# Minibinder variants against Tneu_1679

The target is the DNA-binding protein Tneu_1679 from Pyrobaculum neutrophilum.

Target sequence: MAEGGYEDRELEELRRKKLEELQKKAELERQAQIAAAQRRIALKKILTPAALARLDNIRVVRPELAEALEQQLIALASSGRVRVPIDEDTLKEILEAVYSQSKREYRFRL

Starting binder: MLATLRRLLRKVERALPKIDPGLPIAIALARLFRAQLRSYIGIVEEAQRKGEELSEATRVRIKVLIVFVKGLLREIRKANGEPPDPDDN

Folding the sequences together gives this model.
């Protein structure tokens, strides 16, 4: 350890920068947790408990579908256009419409 | 997919000036959907030019957007006293 003084300073700087990076990552994770809680509060205002439970089940099986639905539902909630909570039957109708776009573009029923 | 997005964008653009000014939140939502439609049209056009497939996440987001845009257009027509458009179901 012939250069202990300079190497100790460099090592100390690297440790300090690493700690700052970890602190920034922890803060980002905390902010993400706060944002997720706020999104869930918003969803609870516009979804019945049964609809929310269905959305949670979709999140387990098809997380990208759940994310896409949440994004648009929250936008709708923010618009103030929803006068009555969206129930499970309405959420099922939305899901069927999404599924129909995938499978039913060639079969339209009037 | 691209034809549907373009058709819906035209419908949103035609509907926007006809929305009752007493419904500013509906106007804001229509503007948001207009912006989203324009963005995804660009993404789909770029993927087609490069011969690339859209990710599953992107395809799902587009499908969900289409459903919600059709819902808004139905509500706007209803508010305007216009007949339902089967293309929006």
């Amino acid at each position: 350890m012939a250069e202990g003084g300079y190497e100790d300073r460099e090592l100390e700087e690297l440790r300090r920068k690493k700690l700052e990076e970890l602190q920034k990552k922890a803060e980002l994770e905390r902010q993400a947790q706060i944002a997720a809680a706020q999104r869930r509060i918003a969803l609870k205002k516009i979804l019945t408990p049964a609809a929310l439970a269905r959305l949670d089940n979709i999140r387990v099986v098809r997380p990208e579908l759940a994310e896409a639905l949440e994004q648009q539902l929250i936008a709708l909630a923010s618009s103030g256009r929803v006068r009555v909570p969206i129930d499970e039957d309405t959420l099922k109708e939305i899901l069927e419409a999404v599924y129909s776009q995938s499978k039913r573009e060639y079969r339209f029923r009037l | 997919m691209l034809a549907t997005l373009r058709r819906l964008l035209r419908k949103v653009e035609r509907a926007l000036p006809k929305i009752d000014p007493g419904l500013p939140i509906a106007i804001a939502l229509a503007r948001l959907f207009r912006a989203q439609l324009r963005s995804y049209i660009g993404i789909v056009e770029e993927a087609q030019r490069k011969g690339e497939e859209l990710s599953e996440a992107t395809r799902v987001r587009i499908k969900v957007l289409i459903v919600f845009v059709k819902g808004l257009l139905r509500e706007i027509r209803k508010a305007n006293g216009e007949p339902p458009d089967p293309d929006d179901n």

All structures and binding outcomes described here are computational predictions, not measurements.

## Binder helix 2 and the start of helix 3

Step 1 mutates L to D at position 29, in binder helix 2, and is strongly disfavored by the calculation. The leucine rests against target S79, whereas the aspartate variant cannot be placed on the target with confidence. A plausible reading is that this spot tolerates a charge poorly, since a carboxylate is costly to withdraw from water. The starting design remains the incumbent, the best design so far.

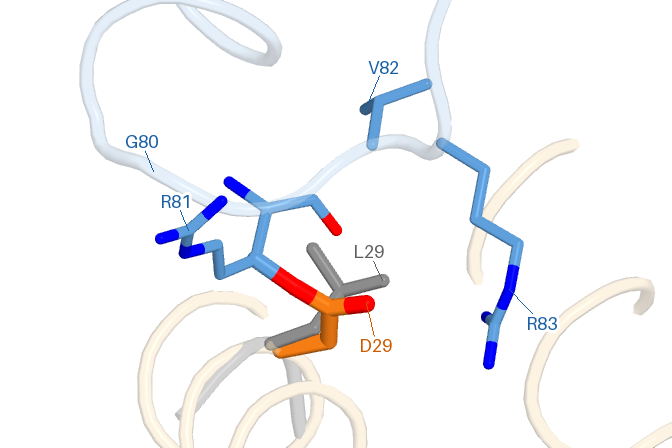
L to D at binder position 29 near target G80, R81, V82 and R83, with the old binder overlaid on the new pose, the old side chain gray, the new one orange and target residues blue. Only one of the repeated predictions is pictured each time, with dashes for its possible hydrogen bonds; only those that persist from model to model count as bonds in the text.

In step 2, E to N at position 56 in helix 3 leaves predicted binding about the same. The glutamate sits close to the like charge of target E64, and asparagine replaces that pairing with a hydrogen bond. Elsewhere, binder K63 gains a backbone hydrogen bond to target Q101, while binder K70 approaches another positive residue, target R104. These effects may offset each other, and the mutation is not kept.

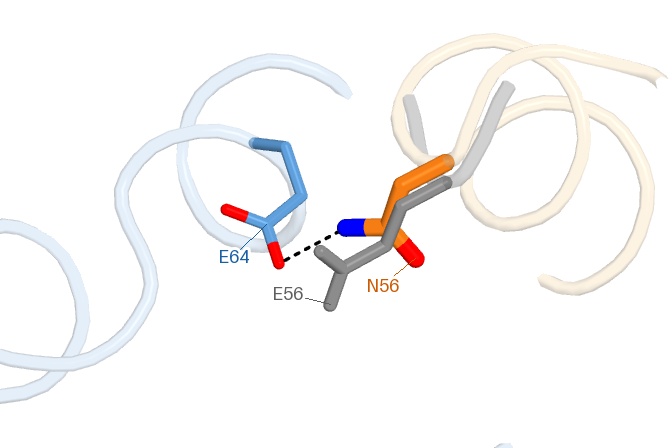
E to N at binder position 56, beside target E64.

Step 3, Q to H at position 36 in helix 2, is predicted to diminish binding sharply. The glutamine hydrogen-bonds to target Q72; with histidine, no reliable arrangement of the complex emerges. Histidine can form hydrogen bonds too, but its rigid ring probably cannot reproduce the reach and geometry of the flexible amide. The binder keeps Q36.

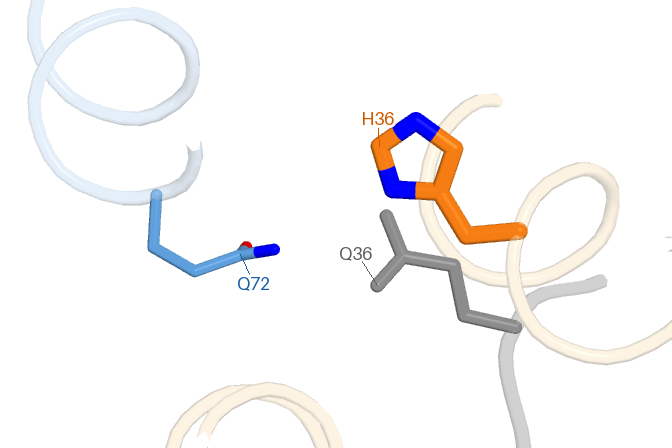
Q to H at binder position 36, beside target Q72.

Step 4 combines two helix 2 mutations, I to K at position 25 and L to V at position 29. The calculation favors the pair, which gives a new incumbent. Position 25 goes from touching target S79 and G80 to lying along S78 and S79, while position 29 stays on S79. Farther away, binder E56 gains a salt bridge with target R62, and binder F68 reaches target L76. Lysine may suit this polar helix end better than isoleucine does, but neither mutation can be credited alone.

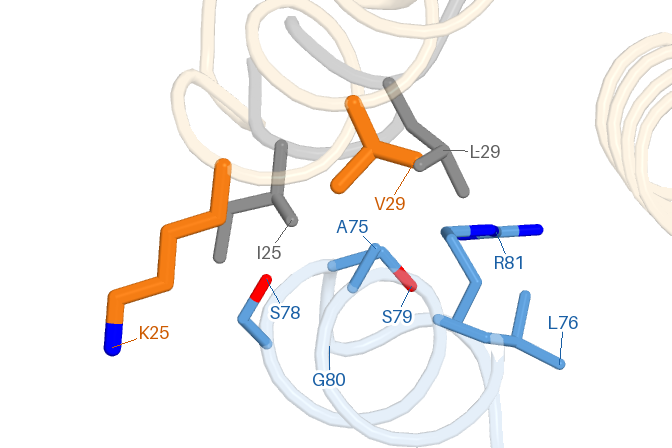
I to K at binder position 25 and L to V at position 29, with target A75, L76 and S78 through R81.

## The edges around target R81 and Q101

Step 5 changes E to Q at position 75 in helix 3, with little effect on predicted binding. Both side chains only graze target R81, so the lost charge probably contributes little there. New salt bridges join binder R61 to target E64 and binder K63 to target E105, yet they bring no net advantage. The incumbent stands.

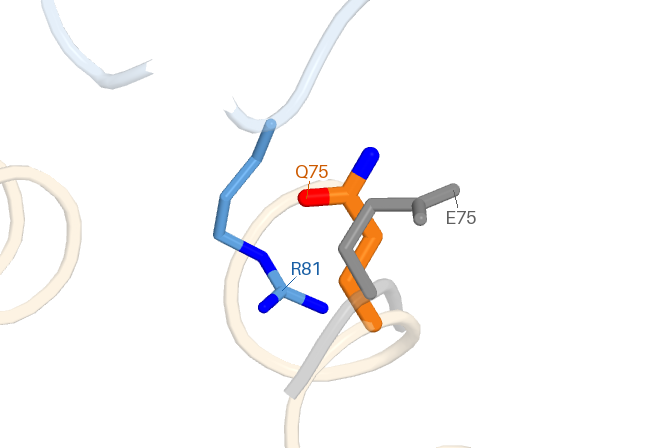
E to Q at binder position 75, near target R81.

Step 6, I to N at position 66 in helix 3, is neither favored nor disfavored by the calculation. Isoleucine leans on target Q101, which asparagine hardly reaches. Salt bridges are reshuffled as well, forming with target E105 and R109 and breaking with target R62 and E67. Either the isoleucine contact is dispensable or these shifts compensate for it. The binder retains I66.

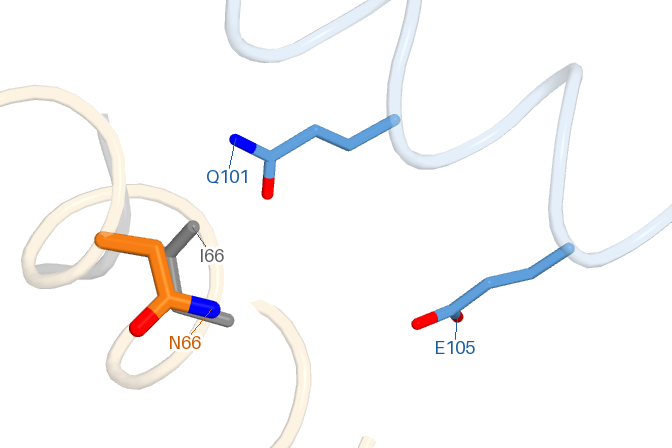
I to N at binder position 66, with target Q101 and E105.

Step 7 mutates K to A at position 25 and is predicted to diminish binding. The lysine lies along target S78 and S79, but alanine sits against target G80 and R81. Its neighbors move too: binder V29 leaves target S79 for L76 and V82, and binder A28 takes its place. The longer side chain seems to help hold helix 2 in register, and it is retained.

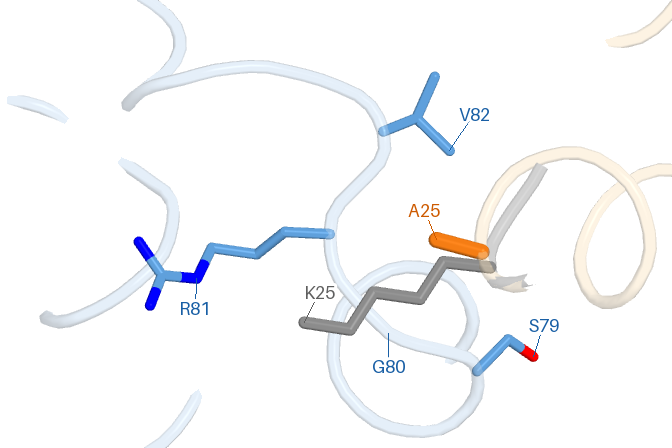
K to A at binder position 25, with the old binder overlaid on the new pose and target S79 through V82 drawn.

In step 8, A to Y at position 79 in helix 3 is disfavored by the calculation and set aside. Tyrosine, like alanine, makes only glancing contact with target R81, so the large ring finds no surface to cover. Binder R59 and K63 both gain salt bridges with target E105. The contacts do not account for the decline.

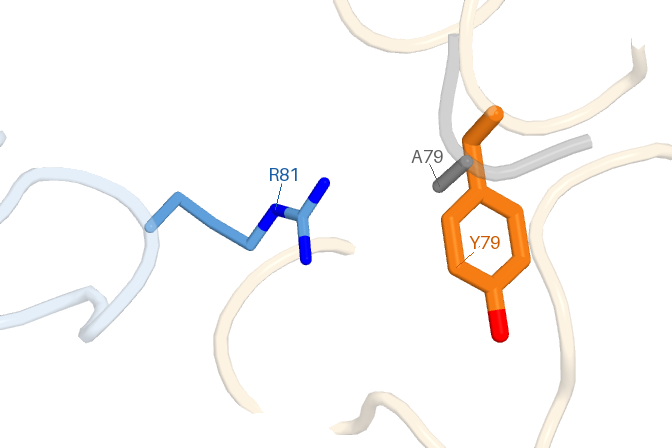
A to Y at binder position 79, near target R81.

Step 9, A to E at position 79, comes out level with the incumbent and is not adopted. Where alanine just brushes target R81, glutamate forms a salt bridge with it. Other charge pairs come and go, including the loss of the one between binder E56 and target R62. Exposed salt bridges often yield little because water already solvates both partners, which may be the case here.

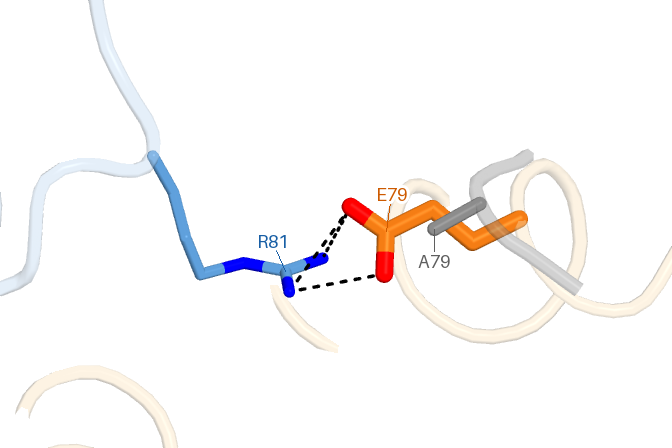
A to E at binder position 79, near target R81.

Step 10 changes I to L at position 66, and predicted binding falls. The isoleucine's contact with target Q101 dwindles to a marginal one, with no other change in contacts. That loss is not a sufficient explanation, since asparagine gives up the same contact in step 6 at no evident cost. The cause is unclear, and isoleucine stays.

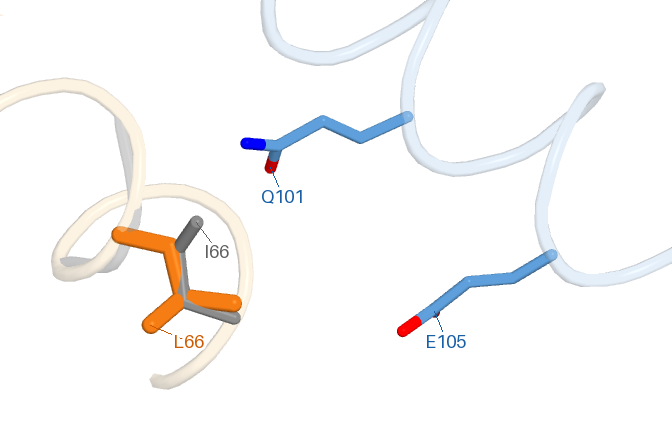
I to L at binder position 66, with target Q101 and E105.

## The flanks and the central patch around target Q72

Step 11 pairs T to Y at position 4, in helix 1, with K to W at position 25. The calculation disfavors the combination, so neither is kept. Threonine has no lasting contact with the target, while tyrosine lies against target E105 and hydrogen-bonds to it. Tryptophan, however, settles on target R83 instead of S78 and S79. The binder shifts, and its V29 loses target S79. The displacement recalls step 7 and may outweigh the new contact, although the two mutations cannot be separated.

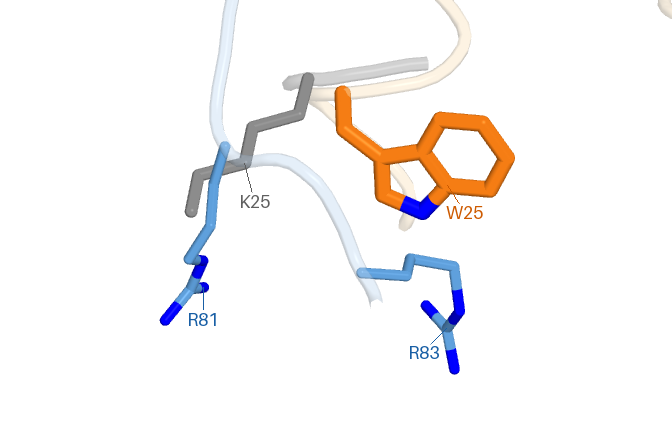
K to W at binder position 25, with the old binder overlaid on the new pose and target R81 and R83 drawn.

Step 12, L to N at position 65 in helix 3, is probably disfavored and is not carried forward. Neither residue does more than skim target Q72. New contacts appear with target F108, R109 and L110, but binder A26 parts from target R81 and binder R61 loses its salt bridge with target E67. Any penalty may be indirect, as asparagine supports a helix less well than leucine.

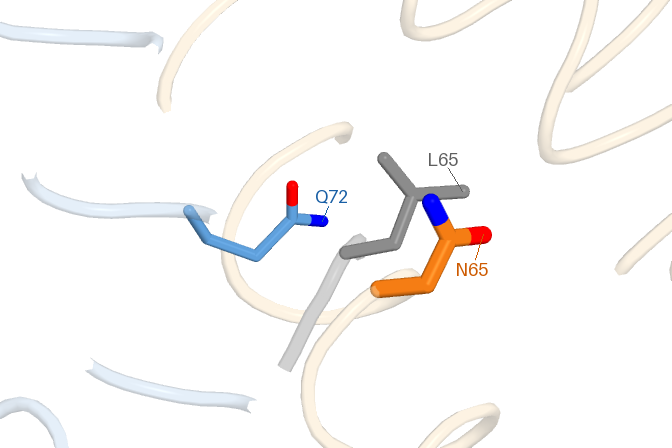
L to N at binder position 65, near target Q72.

In step 13, L to A at position 23 is predicted to boost binding slightly, and this variant becomes the incumbent. The residue lies in the loop before helix 2 and is only just within reach of target R81, both before and after. The contacts offer no explanation for the small gain, though they suggest that the interface has little use for the leucine's bulk.

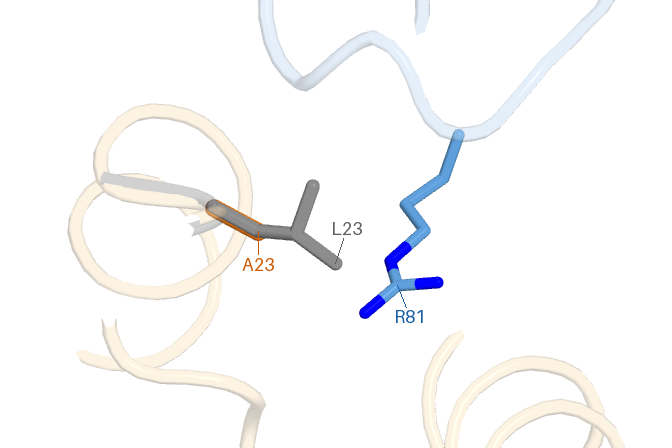
L to A at binder position 23, near target R81.

Step 14 mutates A to D at position 26 in helix 2 and makes no appreciable difference to predicted binding. Alanine touches target R81 and shares a main-chain hydrogen bond with target S79. Aspartate adds a salt bridge to R81 but lacks that hydrogen bond, and binder V29 also moves off target S79. This looks like an even trade, and the binder keeps A26.

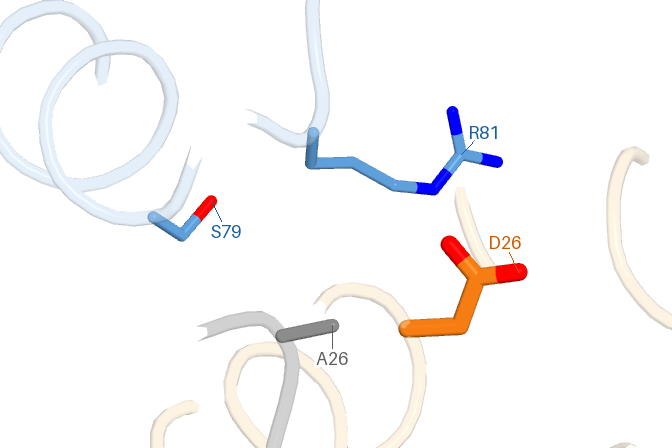
A to D at binder position 26, with target S79 and R81.

Step 15, F to Y at position 68 in helix 3, is heavily disfavored by the calculation. Phenylalanine nestles among target L69, Q72, L73, L76 and I94. With tyrosine the binder adopts a different pose, and the ring meets target L76, V82 and T90. The largely nonpolar pocket probably lacks the room or the hydrogen-bonding partner that an added hydroxyl needs. Phenylalanine is retained.

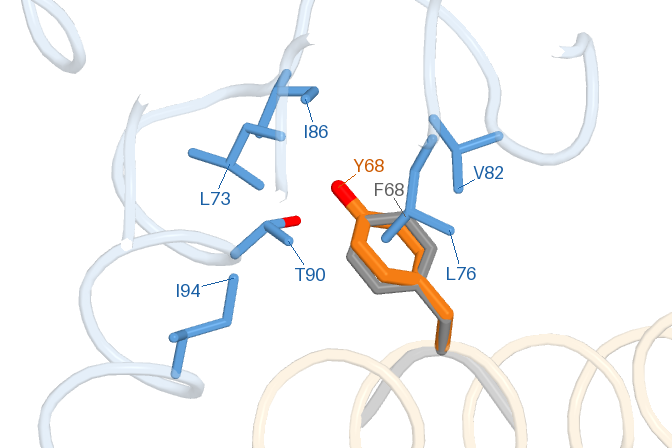
F to Y at binder position 68, with the old binder overlaid on the new pose among target L73, L76, V82, I86, T90 and I94.

Step 16 repeats K to A at position 25, now in a binder carrying A23, and predicted binding drops steeply. The residue moves from target S79 to R81 and V82. Target S79 also loses its contact with binder V29 and its main-chain hydrogen bond with binder A26. As in step 7, helix 2 appears to slip when this side chain is cut back to a methyl group. The incumbent is unchanged.

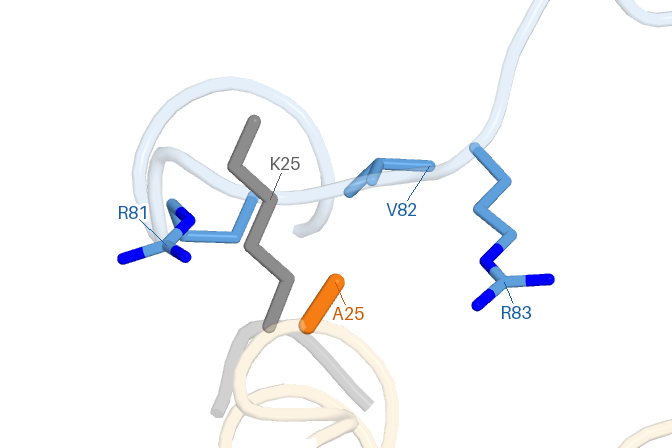
K to A at binder position 25, with the old binder overlaid on the new pose and target R81, V82 and R83 drawn.

## The target helices bearing Y106 and S79

Step 17 changes K to I at position 63 in helix 3. It is predicted to boost binding and becomes the incumbent. Lysine makes a hydrogen bond to target S102 and a backbone hydrogen bond to target Q101, whereas isoleucine fits against target V98, Q101, S102 and Y106. Binder R59 also comes to rest on target Y106, and binder M1 engages target E105 through packing and a backbone hydrogen bond. Despite its polar residues, this helix face seems better served by a compact hydrophobic group that can cover the valine and the aromatic ring.

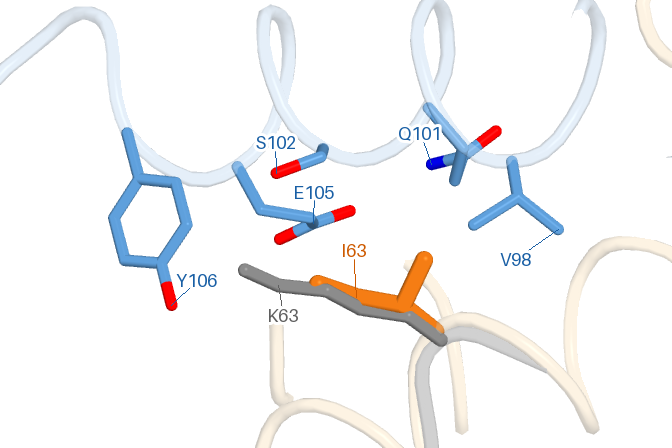
K to I at binder position 63, with target V98, Q101, S102, E105 and Y106.

Step 18 combines M to S at position 1, the binder's N terminus, with I to R at position 66. The calculation strongly disfavors the pair, and both are dropped. Methionine holds target E105 and isoleucine touches target Q101, but neither replacement keeps a stable contact, and the binder docks differently. Losing both supports on the same target helix may be the cause, though the share of each mutation is unknown.

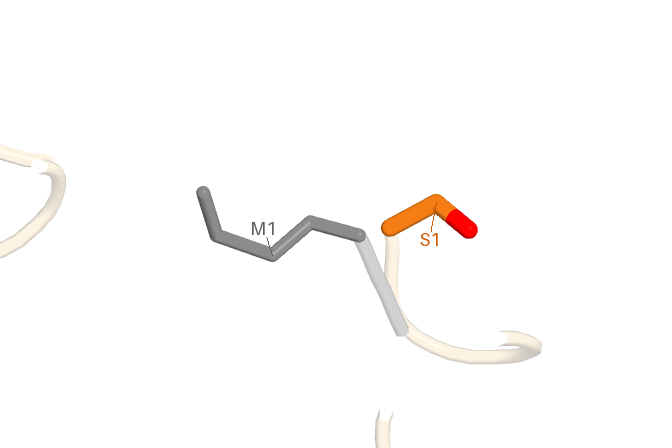
M to S at binder position 1, with the old binder overlaid on the new pose and no target residue near enough to draw.

In step 19, K to N at position 25 is roughly neutral for predicted binding, so lysine remains. Asparagine sits on target S79 just as lysine does, although binder A26 loses touch with target R81. A positive charge thus seems unnecessary here. What may matter is staying on S79, which the alanine and tryptophan variants fail to do.

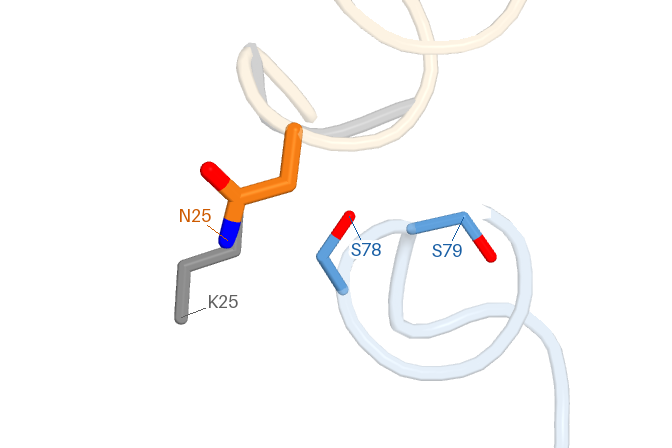
K to N at binder position 25, with target S78 and S79.

## The whole interface

The best design overall is the incumbent from step 17. It carries L to A at position 23, I to K at position 25, L to V at position 29 and K to I at position 63. The calculation favors it over the start by a wide margin and models its interface with confidence.

Final binder: MLATLRRLLRKVERALPKIDPGAPKAIAVARLFRAQLRSYIGIVEEAQRKGEELSEATRVRIIVLIVFVKGLLREIRKANGEPPDPDDN

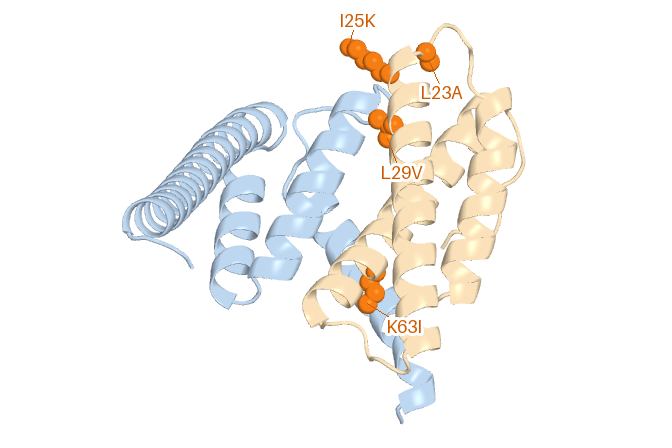
The final complex, with the target pale blue, the binder pale orange and the side chains that differ from the start shown as orange spheres.

The predictions favor a binder that presents a nonpolar stripe along helix 3. Phenylalanine at position 68 occupies the pocket lined by target L69, L73, L76 and I94. Valines at positions 60, 64 and 67 cover the neighboring surface, though none of them is varied, and isoleucine is preferred to lysine at position 63, against target V98 and Y106. Beside this stripe, binder Q36 supplies an amide for target Q72, and binder R61 pairs with target E67.

At one edge, the predictions favor keeping helix 2 seated on target S79, with lysine or asparagine at position 25 and an aliphatic residue at position 29. At the other, binder M1 and I66 touch target E105 and Q101, although asparagine is tolerated at position 66.

The changes that the predictions weigh against are aspartate at binder position 29, histidine at 36, tyrosine at 68 or 79, alanine at 25, leucine at 66 and probably asparagine at 65, along with the pairs Y4 with W25 and S1 with R66. Adding a salt bridge to target R81 brings no predicted gain.